# Mutating a minibinder against a bacterial DUF4325 protein

The target is a bacterial DUF4325 domain-containing protein.

Target sequence: MKIINIRENFSRYPAGRYRADGPYNGEKFREELLVPALSEAIDKGEKVKVELDGVRGYNSSFLEEAFGGLVRSGKFASTRDLSERFEFVSTDKSLIEEIRGYMEEATPAVAQ

Starting binder: SKEELKREIRKDLRDLQENFPFFMELVEEFLDSDDDDDELIEDIEIEEEVLVNEYLRIMRLMEELRRQ

Co-folded model of the target and the binder:
């Protein structure tokens, strides 16, 4: 099972949407950590565990770009119920629901 | 296209609107602190960089929109 601890594996303070916004942004987290972990986990029939606690807080723009952007990218369009391929670990259930909401509300980009 | 630029600007405005209060809360925490907290200072600087870049991106997109 792939485990991503955001504080330890990415940043004590993740913030911003795009790479241009700063060093620990949602685009970077998505492309460098989420995509590789999810690709491997799907190949193995496993979930990705994402440990959310230990970070001061999360900007909604960071979370939406990381997880909503995952859906918009279309890279996992063949995977049914992509949100359920994640196991989120946090004492804050509303944070988990927010993240799942971004993935559920996002629409894959139409083929260009 | 003009419509794509408008959508991008609106998205960035919402991000700025949501992130600015978070920056303000970090600064208030720093001001209320009796001790220097190097991690809090770093967090403030990270959020400041995010806000500055969001603002600059909005300005660049506005300029592009006006040029056609």
């Amino acid at each position: 099972m792939k485990i991503i601890n955001i504080r330890e594996n990415f940043s004590r303070y993740p913030a911003g949407r795009y790479r241009a916004d700063g060093p620990y942004n949602g685009e970077k987290f998505r492309e460098e950590l989420l995509v590789p972990a999810l690709s491997e986990a799907i190949d193995k029939g496993e979930k990705v565990k994402v440990e959310l606690d230990g970070v001061r807080g999360y900007n909604s723009s960071f979370l939406e770009e990381a997880f909503g952007g995952l859906v918009r990218s279309g890279k996992f369009a063949s995977t049914r119920d992509l949100s359920e391929r994640f196991e989120f670990v946090s004492t804050d259930k509303s944070l988990i629901e927010e993240i799942r909401g971004y993935m559920e509300e996002a629409t894959p980009a139409v083929a260009q | 296209s003009k419509e794509e630029l408008k959508r991008e600007i609106r998205k960035d405005l919402r991000d700025l609107q949501e992130n600015f209060p978070f920056f303000m809360e970090l600064v208030e925490e720093f001001l209320d602190s009796d001790d220097d907290d190097d991690e809090l200072i770093e967090d403030i600087e990270i959020e400041e960089e995010v806000l500055v870049n969001e603002y600059l991106r909005i300005m660049r997109l506005m300029e592009e929109l006006r040029r056609q």

All structures and changes in binding described here are computational predictions, and none has been checked by experiment.

Candidate 1. The mutation L40I falls in the binder's second helix, where leucine only grazes target R56. Predicted binding is about the same, so the starting design remains the template, the best design so far. Isoleucine grazes R56 too, and one aliphatic side chain seems to serve as well as the other.

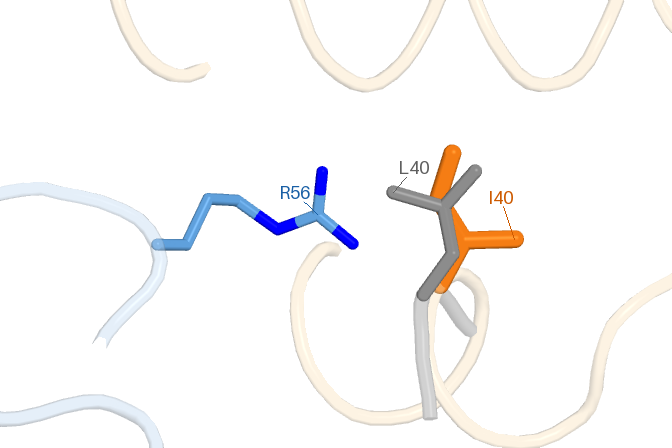
L40I beside target R56, with the old side chain in gray, the new one in orange and target residues in blue. Each close-up shows one of several predicted models, with close polar atoms joined by dashes; the description keeps to bonds found in a majority of the models.

Candidate 2. R57E reverses the charge of a second-helix arginine that rests against target Y18 and forms a salt bridge with target D21. The candidate comes out far behind in the prediction and is dropped. No reliable bound arrangement emerges, plausibly because glutamate turns the attraction to D21 into repulsion.

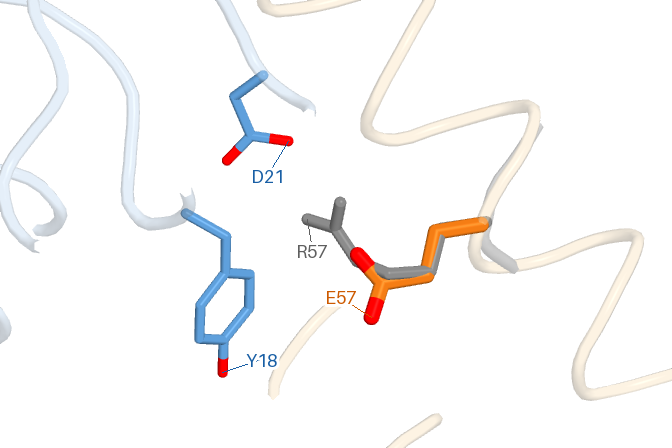
R57E overlaid on the template's pose, with target Y18 and D21.

Candidate 3. K11D and D12E change neighbors in the first helix. K11 hydrogen-bonds to target Y18, pairs with target E65 and lies against target R17, despite the positive charges of R17 and nearby R72. Binder D12 only brushes Y18. Together the mutations are predicted to impair binding severely, and neither is kept. D11 gains a salt bridge to R17 but loses the Y18 and E65 contacts, while E12 sits near the like-charged target D21. Either mutation could be responsible; a new salt bridge alone does not ensure a gain.

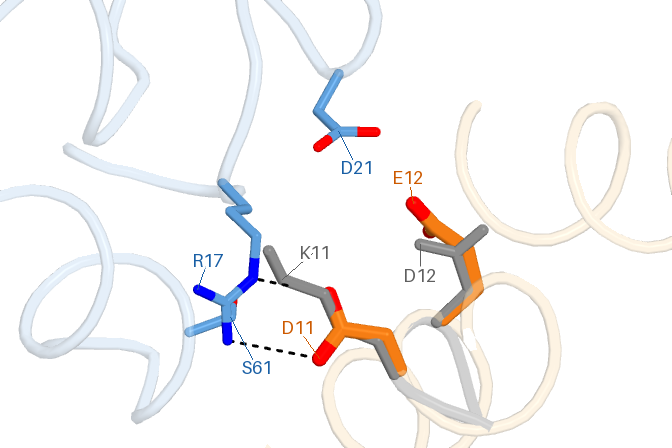
K11D and D12E with target R17, D21 and S61, the old binder overlaid on the new pose.

Candidate 4. L40H puts an imidazole ring in place of the leucine at the fringe of target R56. By the score it is greatly inferior, so leucine stays. The model finds no convincing complex, which so marginal a contact does not explain. Since isoleucine is tolerated, the position may need an aliphatic side chain to support the binder's own fold.

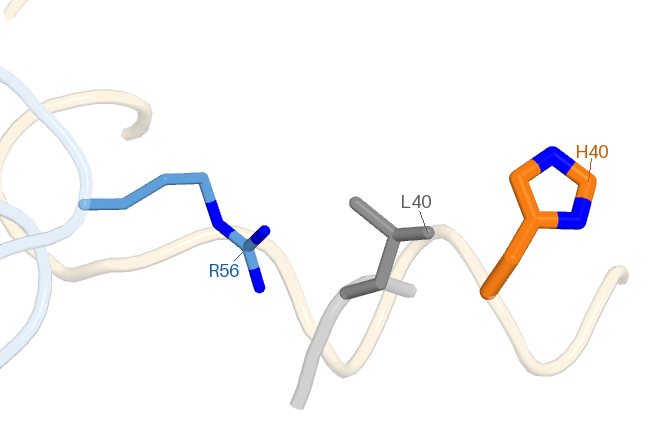
L40H overlaid on the template's pose, near target R56.

Candidate 5. D15Q removes the charge from a first-helix aspartate that forms a salt bridge with target R17 and touches target S61. This candidate is predicted to bind much worse and is set aside. Glutamine still reaches S61, but the salt bridge disappears, as does a hydrogen bond from binder N19 to S61. The negative charge facing R17 probably matters.

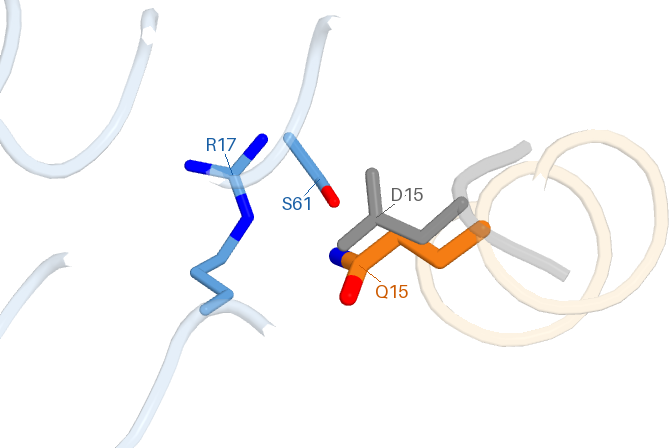
D15Q with target R17 and S61.

Candidate 6. E49A trims a second-helix glutamate that lies against target G22. The prediction is essentially level, and the template is unchanged. Alanine makes only faint contact with target D21, and binder V50 loses its backbone hydrogen bond to that residue. The glutamate apparently contributes little overall.

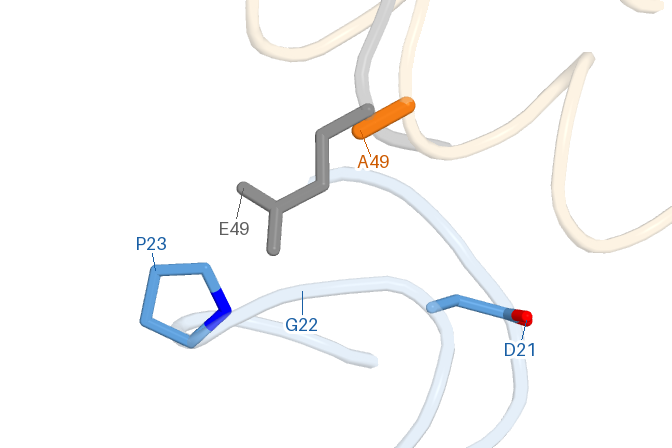
E49A with target D21, G22 and P23.

Candidate 7. In the first helix, E18I replaces a glutamate that hydrogen-bonds to target S60. The mutation is predicted to impair binding sharply and is discarded. The binder's placement becomes uncertain, perhaps because isoleucine offers the serine no hydrogen-bond partner.

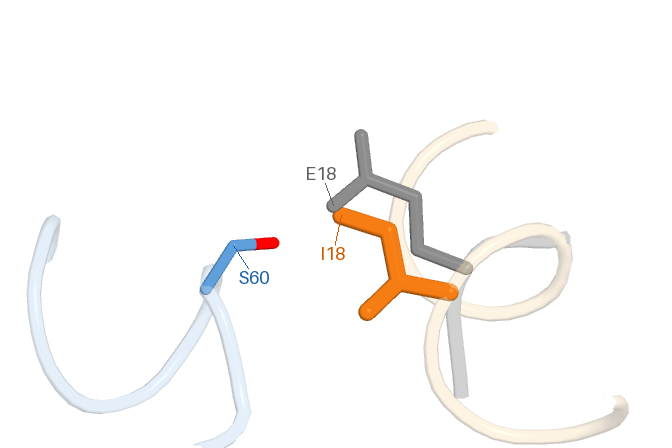
E18I overlaid on the template's pose, with target S60.

Candidate 8. F22W enlarges a first-helix aromatic residue that sits against target Y13 and G57. It comes out ahead in the prediction and becomes the template. Tryptophan lies along target R56, G57, Y58 and N59, giving up the Y13 contact in this model. Its broader ring probably helps by covering more of that loop, where the glycine leaves the backbone accessible.

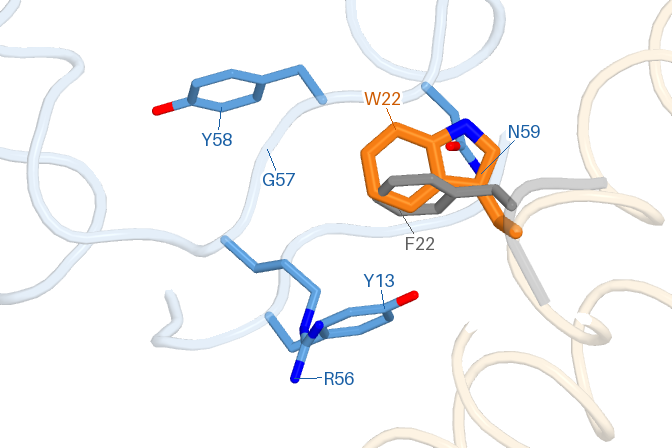
F22W with target Y13 and the loop from R56 to N59.

Candidate 9. N19S and E49Q change one residue in each helix. In the template, N19 touches and hydrogen-bonds to target N59, while E49 rests on target D21 and G22. The pair is predicted to improve binding, and both mutations are carried forward. S19 scarcely reaches N59, whereas Q49 keeps the glutamate's contacts and adds a hydrogen bond to the backbone of target A20. Elsewhere, binder W22 now touches target Y13, and binder E39 gains a salt bridge to target R12. A neutral amide should suit the acidic D21 better than glutamate does, but neither mutation is tested alone, so the credit is shared.

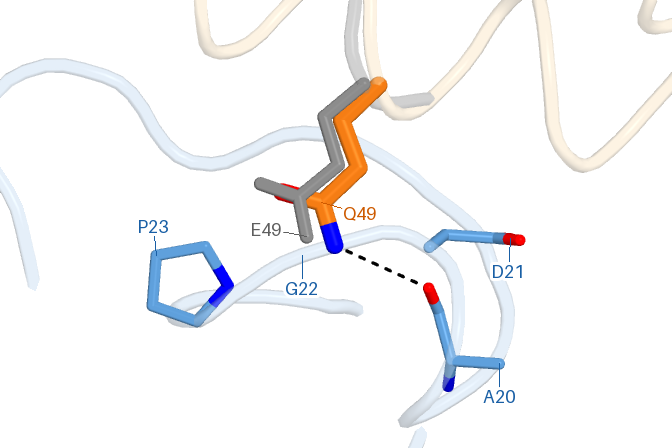
E49Q with target A20, D21, G22 and P23.

Candidate 10. E39D shortens a second-helix glutamate that lies against target R12 and forms a salt bridge with it. Predicted binding hardly moves, and the template keeps E39. Aspartate preserves both interactions and adds a backbone hydrogen bond to R12. The long, flexible arginine can presumably accommodate either acid.

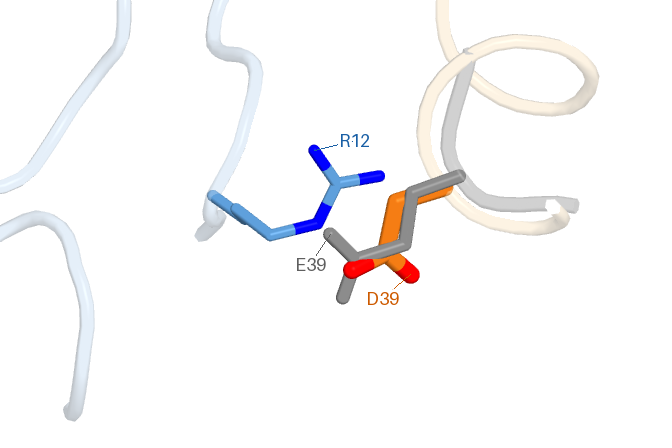
E39D with target R12.

Candidate 11. E18D and W22F shrink two first-helix residues. E18 touches target N59 and hydrogen-bonds to both the side chain and backbone of target S60. W22 covers target Y13 and G57 through N59, with a hydrogen bond to N59. The score puts this candidate on a par with the template, which stays. D18 retains a hydrogen bond to S60, consistent with the idea that this bond is what isoleucine lacks. F22 still covers G57 through N59 but loses Y13 and the hydrogen bond. The contacts do not explain why undoing F22W costs so little here.

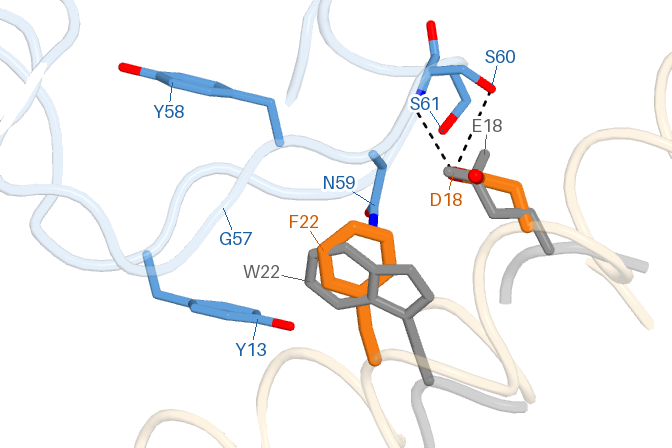
W22F and E18D with target Y13 and G57 through S61.

Candidate 12. K11M is combined with E39D. In the current template, K11 lies along target R17 and hydrogen-bonds to target Y18, while E39 pairs with target R12. The combination falls far behind in the prediction and is not kept. It yields no dependable pose. Because E39D alone is neutral on this template, K11M is the likely cause. Methionine has roughly lysine's reach but lacks the amino group that bonds to Y18.

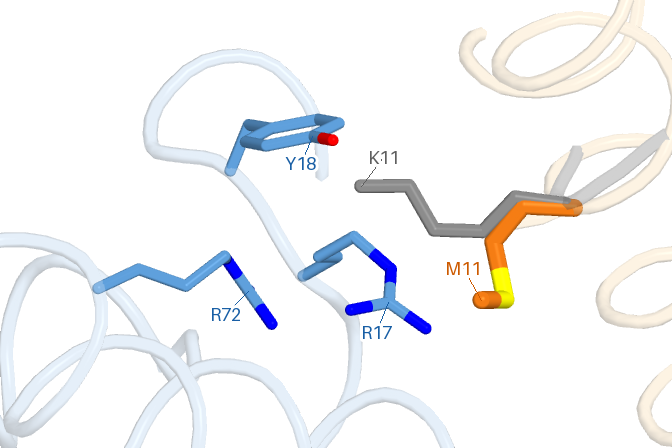
K11M overlaid on the template's pose, with target R17, Y18 and R72.

Candidate 13. E45Q neutralizes a second-helix glutamate that has no persistent contact with the target. The prediction shows no real difference, so E45 is retained. Glutamine makes no lasting contact either, which probably explains why the charge matters little here.

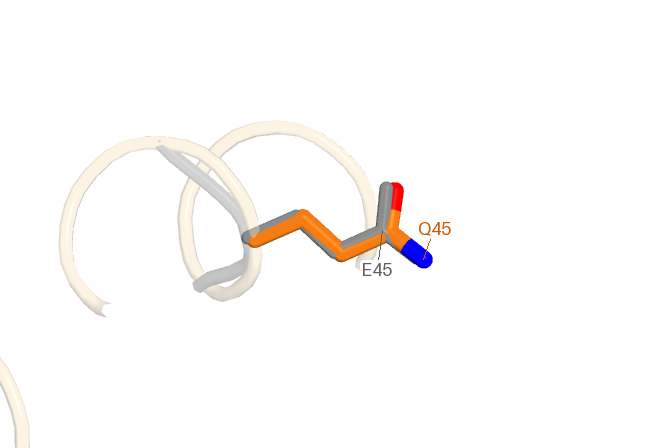
E45Q, with no target residue close enough to be drawn.

Candidate 14. D15L and R57Y replace a charged residue in each helix. D15 pairs with target R17 and touches target S61; R57 pairs with target D21 and rests on target Y18. The result is far inferior by the score, and the template stands. No trustworthy complex is found. Neither new side chain can form a salt bridge, which fits the predicted losses from D15Q and R57E, although the two effects cannot be separated here.

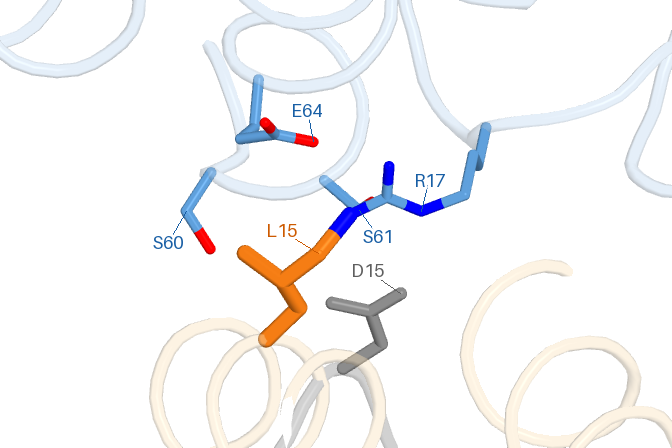
D15L with target R17, S60, S61 and E64.

Candidate 15. D12T accompanies W22F in the first helix. Binder D12 skims target Y18, and W22 spans target Y13 and G57 through N59. The candidate is predicted to bind about as well as the template and does not replace it. T12 has no steady contact, F22 touches only N59, and binder E8 picks up a hydrogen bond to Y18. That bond might offset the smaller ring, or tryptophan's advantage may depend on its surroundings.

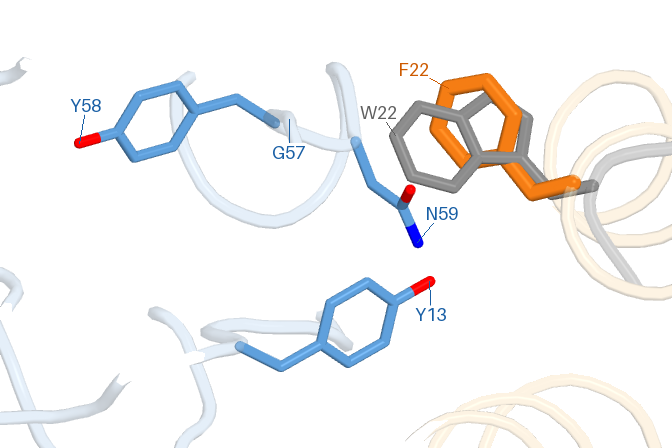
W22F with target Y13, G57, Y58 and N59.

Candidate 16. Q49S and N53V alter two amides a turn apart in the second helix. Both hydrogen-bond to the backbone of target A20 and touch target D21, and Q49 also touches target G22. Predicted binding is much worse, and neither mutation is adopted. The model cannot place the binder with confidence. Serine may be too short to reach A20, and valine's side chain cannot hydrogen-bond. The earlier tolerance of alanine at position 49 casts more suspicion on N53V, but that mutation is not tested alone.

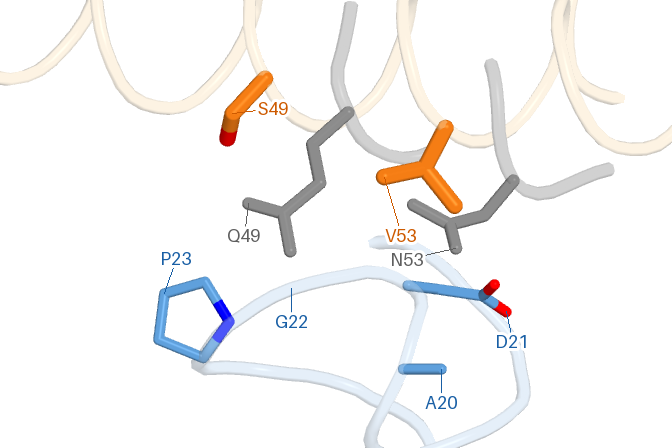
N53V and Q49S with target A20, D21, G22 and P23.

The best design overall is candidate 9, which carries N19S, F22W and E49Q and is predicted to bind better than the starting design.

Final binder: SKEELKREIRKDLRDLQESFPWFMELVEEFLDSDDDDDELIEDIEIEEQVLVNEYLRIMRLMEELRRQ

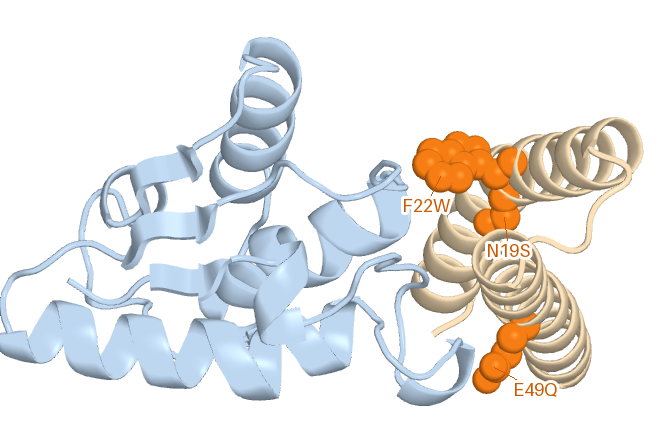
The final complex, with the target in pale blue, the binder in pale orange and the side chains that differ from the start as orange spheres.

The predictions favor a binder that keeps its specific polar partners. On the first helix, these are lysine at 11 for target Y18, aspartate at 15 for target R17, and glutamate or aspartate at 18 for target S60. On the second, they are arginine at 57 for target D21 and amides at 49 and 53 for the target's A20 backbone, with Q49 favored in combination with S19. An aromatic residue at 22 covers the target's G57 to N59 loop. Tryptophan is preferred, though phenylalanine keeps level in two later combinations.

In the final model, binder E39, E42 and D43 pair with target R12, and binder E29 pairs with target R56. Binder L26 and I46 lie against target Y13, which binder E47 hydrogen-bonds, and binder V50 rests on target A15, G16 and D21. Of these positions only 39 is varied, and it accepts either acid. Position 45 tolerates losing its charge, while 40 accepts leucine or isoleucine but not histidine.

The predictions argue against placing an acid at 57, removing the charge at 15, or trading the hydrogen-bonding side chains at 11, 18 and probably 53 for hydrophobic ones.